# Reading a nanobody's interface with a polysaccharide deacetylase

The starting design is a 118-residue nanobody, numbered sequentially along its chain. Its target is a polysaccharide deacetylase from Arthrobacter sp. Hiyo8, possibly just one domain of it.

Target sequence: MSTGHSYSLRAWYQSTAKTQFEVYYRNKLGTWTYWTASPWFAANTSYEQAIWDTPPVPAGAEAISFGLNLFSDGQLATDDYEMYDTVGAPSP

Starting nanobody: QVQLQESGGGLVQAGGSLRLSCAASGTTDPFALMGWYRQAPGKEREFVATINLIGQALYADSVKGRFTISRDNAKNTVYLQMNSLKPEDTAVYYCAVREPFATGWSYWGQGTQVTVSS

In silico complex, binder last:
Amino acid sequence: MSTGHSYSLRAWYQSTAKTQFEVYYRNKLGTWTYWTASPWFAANTSYEQAIWDTPPVPAGAEAISFGLNLFSDGQLATDDYEMYDTVGAPSP
Amino acid sequence: QVQLQESGGGLVQAGGSLRLSCAASGTTDPFALMGWYRQAPGKEREFVATINLIGQALYADSVKGRFTISRDNAKNTVYLQMNSLKPEDTAVYYCAVREPFATGWSYWGQGTQVTVSS
Repeated sequence: MSTGHSYSLRAWYQSTAKTQFEVYYRNKLGTWTYWTASPWFAANTSYEQAIWDTPPVPAGAEAISFGLNLFSDGQLATDDYEMYDTVGAPSP
Repeated sequence: QVQLQESGGGLVQAGGSLRLSCAASGTTDPFALMGWYRQAPGKEREFVATINLIGQALYADSVKGRFTISRDNAKNTVYLQMNSLKPEDTAVYYCAVREPFATGWSYWGQGTQVTVSS
């Protein structure tokens, strides 16, 4: 992956509570570091697509890992995780 | 092994304040999520507050504006400042932590009693 680039994170979700992307990066030594989180996505009653562009990836990052998660009681279903370099990302 | 120890509970008059602490031992790595739950007698355990590694917090509606969660990543410790306490806040308060990449709570504390008298 390219340091200094932003990445468009996408997933479909249905959740009884607020959710957000949590994002980690891995450095050259193989160490994973918690990096950032997206704004909140609202609870819903049917699948919606969550889309969020990360800040520029930190220097030294070789990979990122991300997912939607819960931060309170509830149920979260996710599907179709995607990640694109914002250079060349498909239009939403 | 990771162990969580709550402290700071006790008896307090309505309108008073308490500050709970929960220190994690057995690891030096920070947790992705730290939080507080509570359980009153005869009720189900309920969510109170969580805070992620970058300091974003989420609160149950019943405690918004009165409780503040914070964390000290260097000490692997999470705090709950409880102001304007009400008798309805009486419960055993549990801390919980989630390791990076986990989808649920990884470890739970033993609980600390908070009793709010009217």

All structures and outcomes here come from a prediction model, not an assay.

The nanobody sits across several target strands and a loop containing F71, S72 and D73. Its L33, T50 and L58 gather around F71, while its framework residues F47 and Y37 meet S72 and D73. Its CDR2 reaches the target's Q20, Y34 and A37. In CDR3, R98 forms a salt bridge with the target's E22, and P100 and F101 lie against the target's Y24.

Each mutant is made from, and compared with, the best design so far, called the reference. Swaps are always in the nanobody.

## 1. What happens with N to W at position 52?

By the model, this mutant is far less likely to bind. In the reference, N52 of CDR2 hydrogen-bonds to the target's Q20. The mutant cannot be placed reliably, perhaps because tryptophan's double ring is too large for the site.

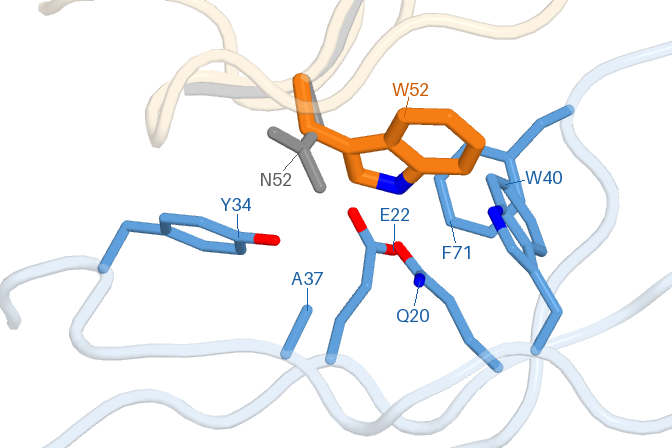
N to W at 52, overlaid on the reference pose near target Q20, Y34 and F71, with the old side chain gray, the new one orange and target residues blue. The close-ups each come from a single predicted structure, whose polar contacts are dashed; the text goes by what most predictions agree on, which may be fewer bonds.

## 2. What about A to P at position 32, L to M at 33, T to D at 50 and L to I at 53?

Binding becomes much less likely in the model, and no dependable pose emerges. The swaps disturb L33 and T50, which hold the target's F71, and L53, which rests on its Y34. Proline may also constrain CDR1, but no single swap can be blamed.

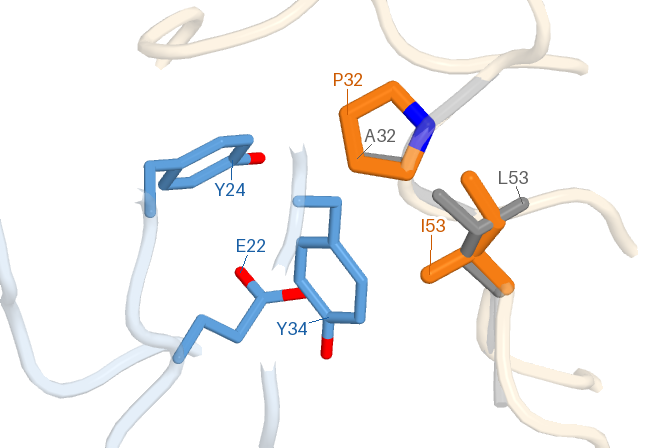
L to I at 53 and A to P at 32, overlaid on the reference pose beside target E22, Y24 and Y34.

## 3. How do T to W at position 50, N to W at 52, Q to H at 56 and T to Q at 103 fare?

The model rates this mutant far less likely to bind and leaves its placement uncertain. It replaces the CDR2 side chains that hydrogen-bond to the target's Q20 and F71 backbone. W52 was already damaging alone, so little can be learned about the others.

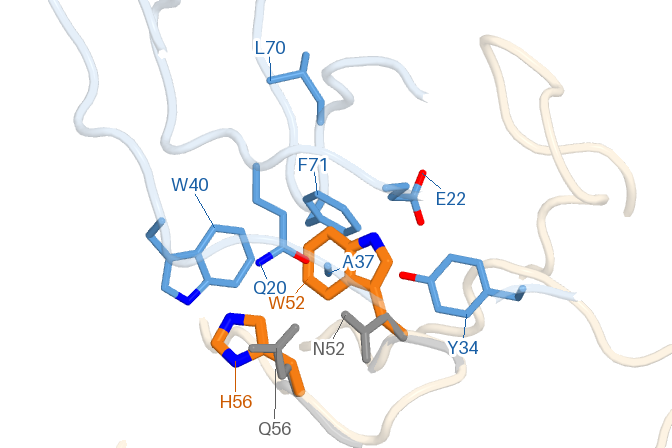
N to W at 52 and Q to H at 56, overlaid on the reference pose near target Q20, W40 and F71.

## 4. What does T to R at position 103 do?

This mutant is more likely to bind, by the model, and becomes the reference. Threonine and arginine at this CDR3 position both only graze the target's N69, so the contacts do not explain the gain.

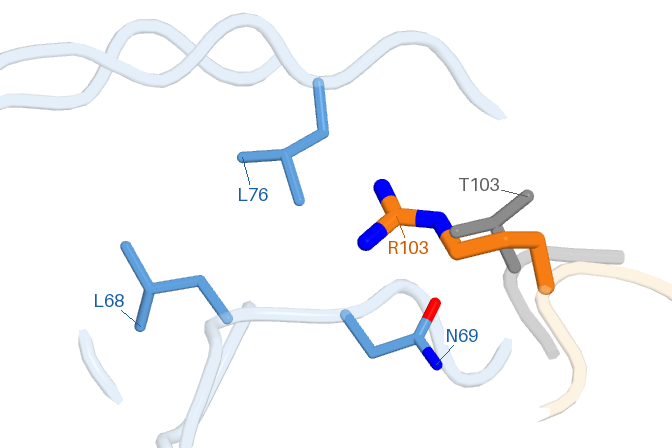
T to R at 103 beside target L68, N69 and L76.

## 5. What follows from A to S at position 32, N to S at 52, A to R at 102 and G to S at 104?

The model finds binding far more likely, and all four swaps are carried forward. S32 keeps alanine's contact with the target's Y34, S52 gives up the hydrogen bond to Q20, and S104 makes no lasting contact. R102 hydrogen-bonds to the target's N69 through its backbone.

Elsewhere, L58 meets the target's K18, and R103 now hydrogen-bonds to T78 and the L76 backbone, a job suited to arginine's long reach. CDR3 may be better seated, though no one swap can take the credit.

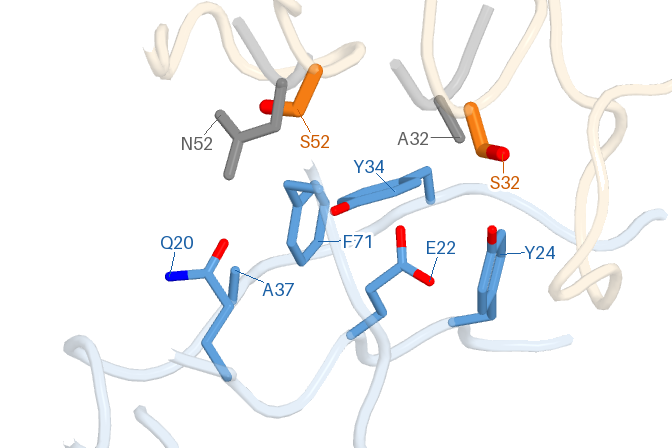
A to S at 32 and N to S at 52 near target Q20, Y34 and F71.

## 6. And S to D at position 32?

Its modelled chance of binding drops sharply. Aspartate keeps this CDR1 position against the target's Y34 and adds a hydrogen bond to Y24, but it brings a negative charge close to E22. Repulsion may shift the interface, since R102 and R103 lose their bonds to the target's N69 and L76, with R103 bonding to the L68 backbone instead.

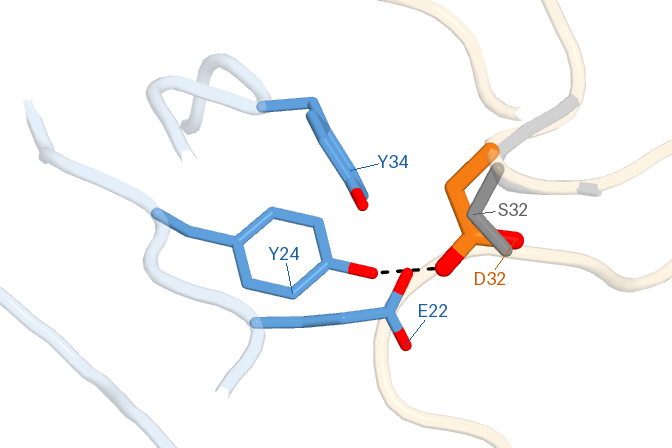
S to D at 32 beside target E22, Y24 and Y34.

## 7. What comes of S to A at position 32, S to T at 52, R to A at 102 and R to T at 103?

This mutant is predicted to be much less likely to bind, with no settled pose. Losing R103's reach to the target's L76 and T78 may matter. However, three swaps restore residues of the starting design, which did have a pose, so the branched T52 is also a suspect.

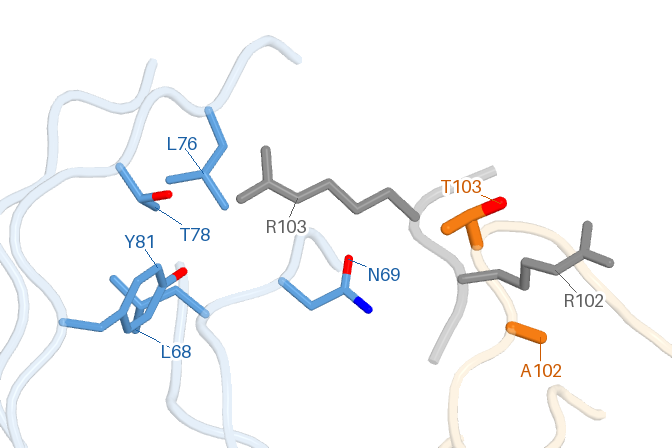
R to T at 103 and R to A at 102 near target N69, L76 and T78.

## 8. How does T to W at position 50 fare alone?

By the model, binding is far less likely. T50 in CDR2 nestles against the target's F71 and hydrogen-bonds to its backbone. Tryptophan lacks that hydroxyl and probably crowds the site, and the model cannot dock the mutant with confidence.

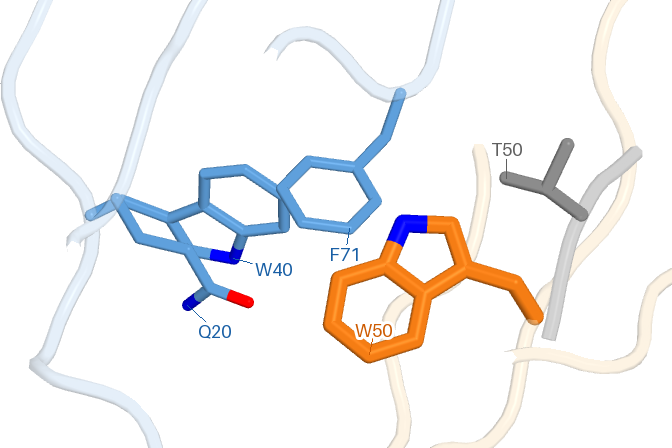
T to W at 50 beside target Q20, W40 and F71.

## 9. What is the effect of R to K at position 98?

The mutant is much less likely to bind in the model, and its pose is unresolved. R98 forms a salt bridge with the target's E22 and hydrogen-bonds to the L70 backbone. Lysine keeps the charge, so arginine's longer reach and broad, hydrogen-bonding tip probably matter.

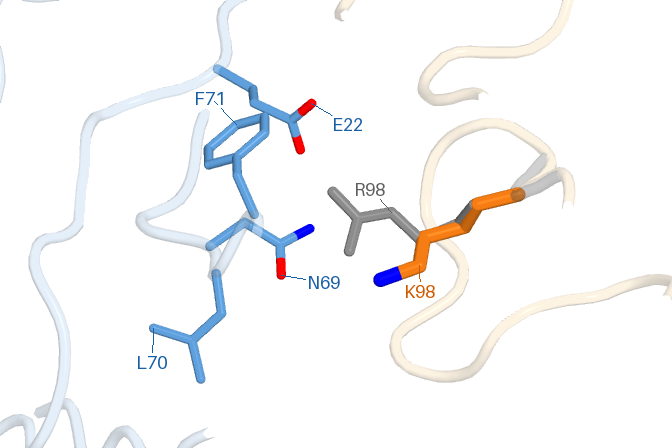
R to K at 98, overlaid on the reference pose among target E22, N69, L70 and F71.

## 10. What about S to N at position 52, L to R at 53, G to Q at 55 and R to D at 103?

The model judges this mutant less likely to bind. N52 regains the bond to the target's Q20, R53 stays against Y34, and Q55 makes no stable contact. The short, acidic D103 loses arginine's hold on the target's L76 and T78, and I54 leaves Y34. Those losses plausibly outweigh the gains, though no swap is isolated.

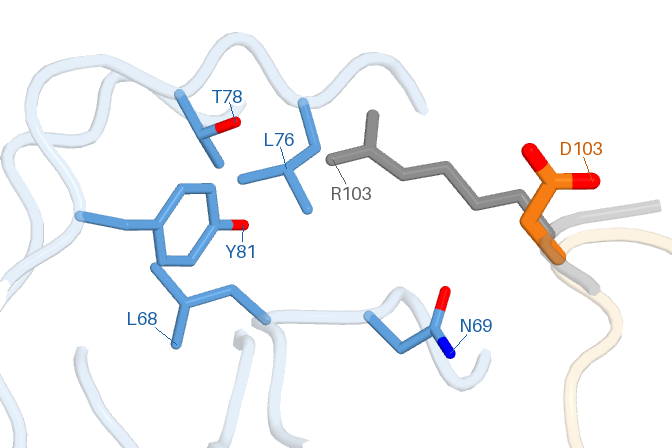
R to D at 103 near target N69, L76 and T78.

## 11. What does G to Q at position 55 do alone?

Binding is more likely, by the model, so Q55 joins the reference. Neither residue touches the target consistently, leaving the gain unexplained by contacts. Replacing a flexible glycine might steady CDR2.

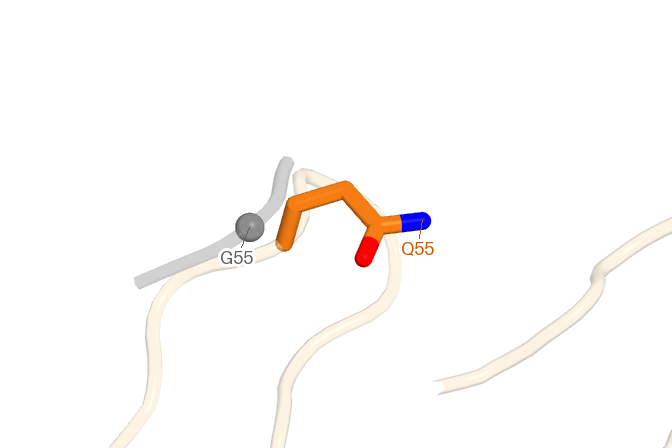
G to Q at 55, with no target residue close enough to be drawn.

## 12. How does L to Y at position 58 turn out?

This mutant is less likely to bind, according to the model. Tyrosine keeps leucine's contacts with the target's K18 and F71 and adds S72, but the nanobody's Q56 loses its hydrogen bond to Q20. The larger ring may nudge this end of CDR2 out of place.

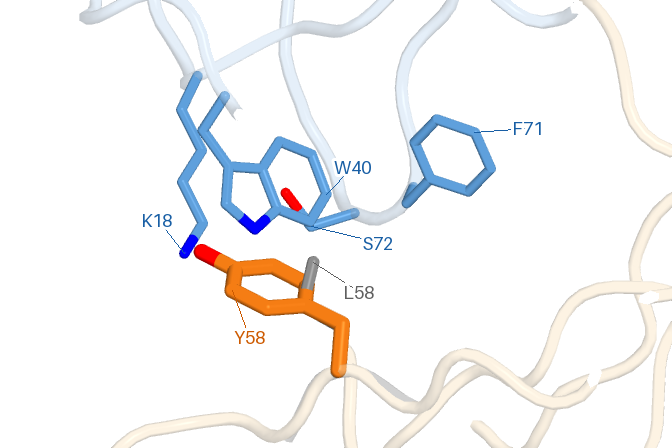
L to Y at 58 beside target K18, W40, F71 and S72.

## 13. And L to P at position 58?

The predicted likelihood of binding falls steeply. Proline only brushes the target's K18 and F71, and R103 no longer lies against L76. Proline is probably too short for leucine's space and may distort the backbone.

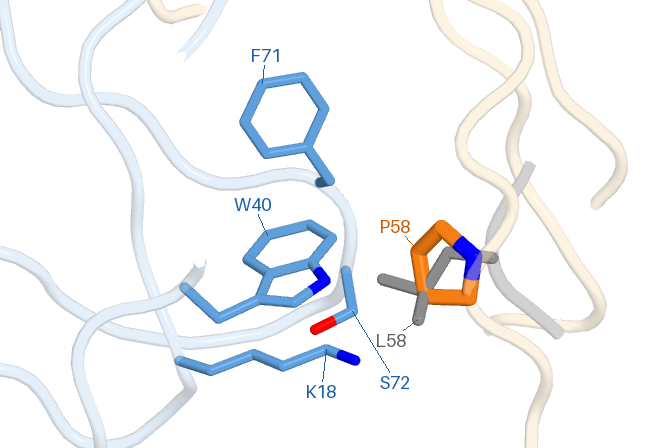
L to P at 58 beside target K18, W40, F71 and S72.

## 14. What happens with S to N at position 32, L to A at 53, F to Y at 101 and R to K at 102?

The model makes this mutant far less likely to bind and offers no trustworthy pose. Both S32 and L53 had rested on the target's Y34, and F101 on its Y24 and W32. Trimming leucine and adding a hydroxyl to phenylalanine could each upset that packing, but their effects cannot be separated.

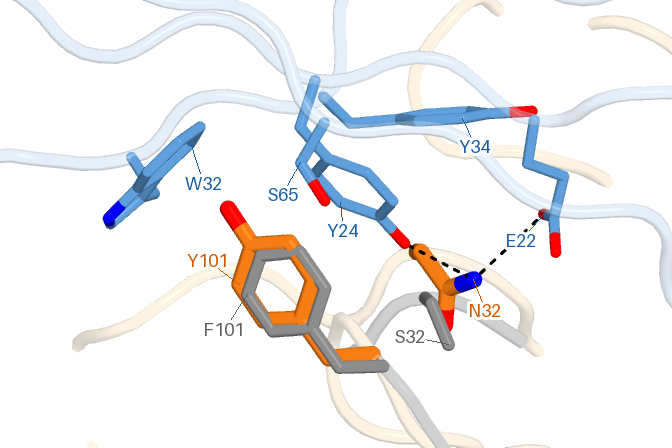
F to Y at 101 and S to N at 32 near target Y24, W32 and Y34.

## 15. What does F to L at position 101 do?

It leaves the nanobody much less likely to bind, by the model. Leucine still touches the target's Y24 and W32, and its backbone gains a hydrogen bond to Y24. However, R103 moves from the target's L76 to the L68 backbone. A flat ring may fit this aromatic patch better and keep CDR3 in position.

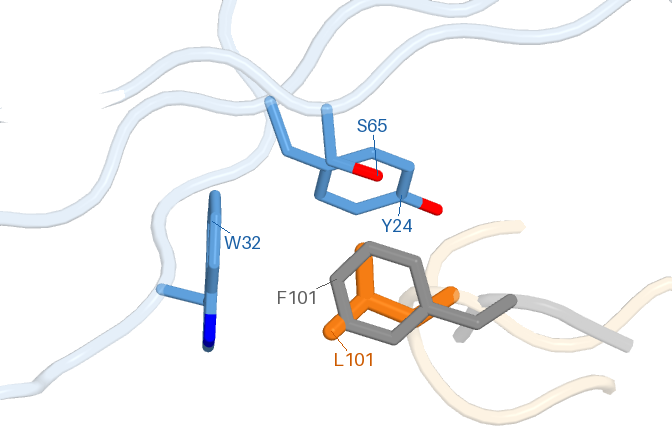
F to L at 101 beside target Y24, W32 and S65.

## 16. How do S to T at position 32, S to D at 52, L to V at 58 and R to L at 103 fare?

Predicted binding is far less likely, and the pose is uncertain. Leucine cannot make R103's side-chain hydrogen bonds to the target's L76 and T78, and valine has less reach toward K18 and F71. D52 also adds charge near the target's aromatic rings. Any of these could contribute.

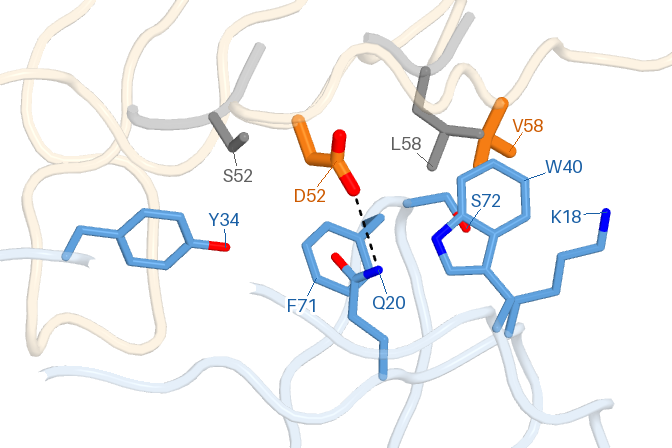
L to V at 58 and S to D at 52 near target K18, Q20, Y34 and F71.

## 17. What comes of L to I at position 33, T to N at 50, I to Y at 54 and R to Y at 102?

By the model, this mutant is much less likely to bind, with no clear placement. L33 and T50 had held the target's F71, I54 its Y34 and T36, and R102's backbone its N69. Reshaping these contacts together may spoil the fit, but the cause is not isolated.

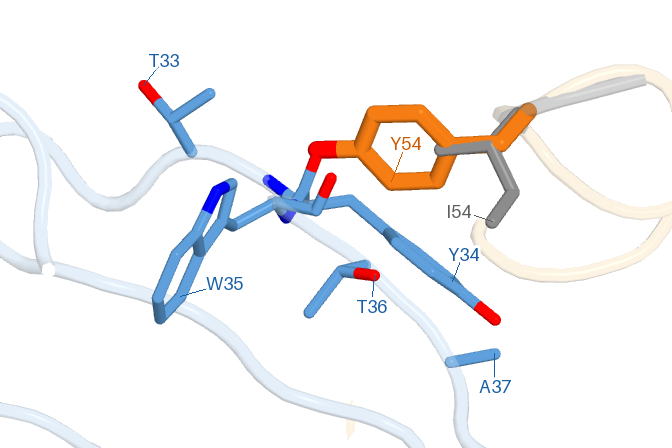
I to Y at 54, overlaid on the reference pose near target Y34, T36 and A37.

## 18. What does R to K at position 98 do with Q55 present?

The model again finds binding far less likely and cannot settle on a pose. In this reference, R98 hydrogen-bonds to the target's N69 and L70 backbone, without the E22 salt bridge. That supports the inference that arginine's hydrogen-bonding geometry matters beyond its charge.

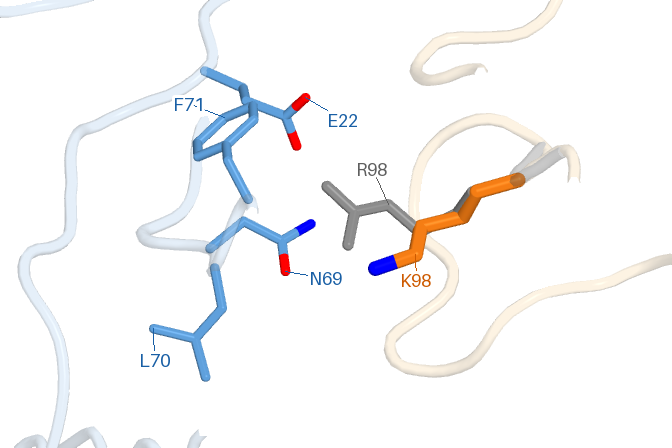
R to K at 98, overlaid on the reference pose near target E22, N69 and L70.

## 19. What about T to D at position 28, P to D at 30, S to N at 52 and L to R at 53?

This mutant is far less likely to bind in the model. The CDR1 aspartates stay clear of the target, N52 bonds to its Q20, and R53 rests on its Y34. Meanwhile, L58 trades the target's K18 for W40, and R103 loses L76. As in mutant 10, restoring the Q20 bond comes with a loss at L76, though the swap responsible is unknown.

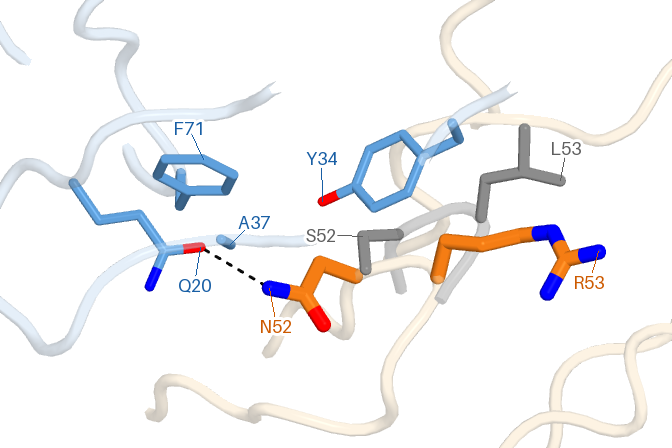
S to N at 52 and L to R at 53 near target Q20, Y34 and F71.

## Which design comes out on top?

Mutant 11 does. It carries S32, S52, Q55, R102, R103 and S104, has a confidently predicted interface, and is far more likely to bind than the start, by the model.

Final nanobody: QVQLQESGGGLVQAGGSLRLSCAASGTTDPFSLMGWYRQAPGKEREFVATISLIQQALYADSVKGRFTISRDNAKNTVYLQMNSLKPEDTAVYYCAVREPFRRSWSYWGQGTQVTVSS

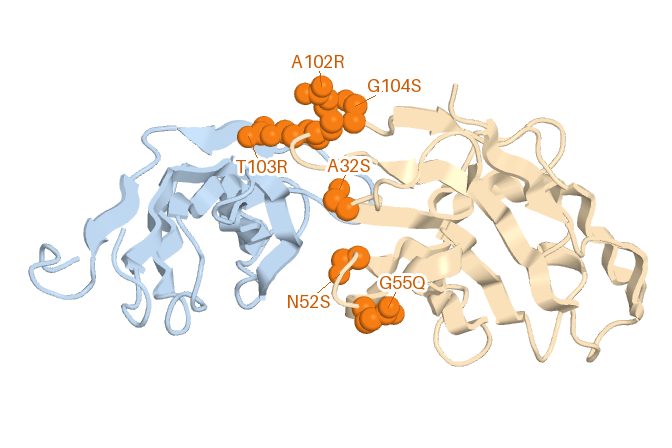
The whole final complex, with the target pale blue, the nanobody pale orange and side chains that differ from the start as orange spheres.

## What does this target want from a binder?

In CDR3, the predictions favor arginine at 98 for the target's N69 and L70, phenylalanine at 101 for its Y24 and W32, and arginine at 103 reaching its L76 and T78. Around the target's F71, they favor a small hydroxyl-bearing residue at 50 and leucine at 58, with Q56 bonded to the target's Q20 nearby. Small, neutral residues suit 32 and 52, and glutamine beats glycine at 55.

The best design also keeps L33, Y37 and F47 on the target's F71–D73 loop and L53 and I54 on its Y34, though none was tested alone.

The predictions disfavor tryptophan at 50 or 52, aspartate at 32 near the target's E22, and proline or tyrosine at 58. Even mild-looking swaps, such as lysine at 98 or leucine at 101, are costly in the model, and a new contact is no gain when established ones slip elsewhere.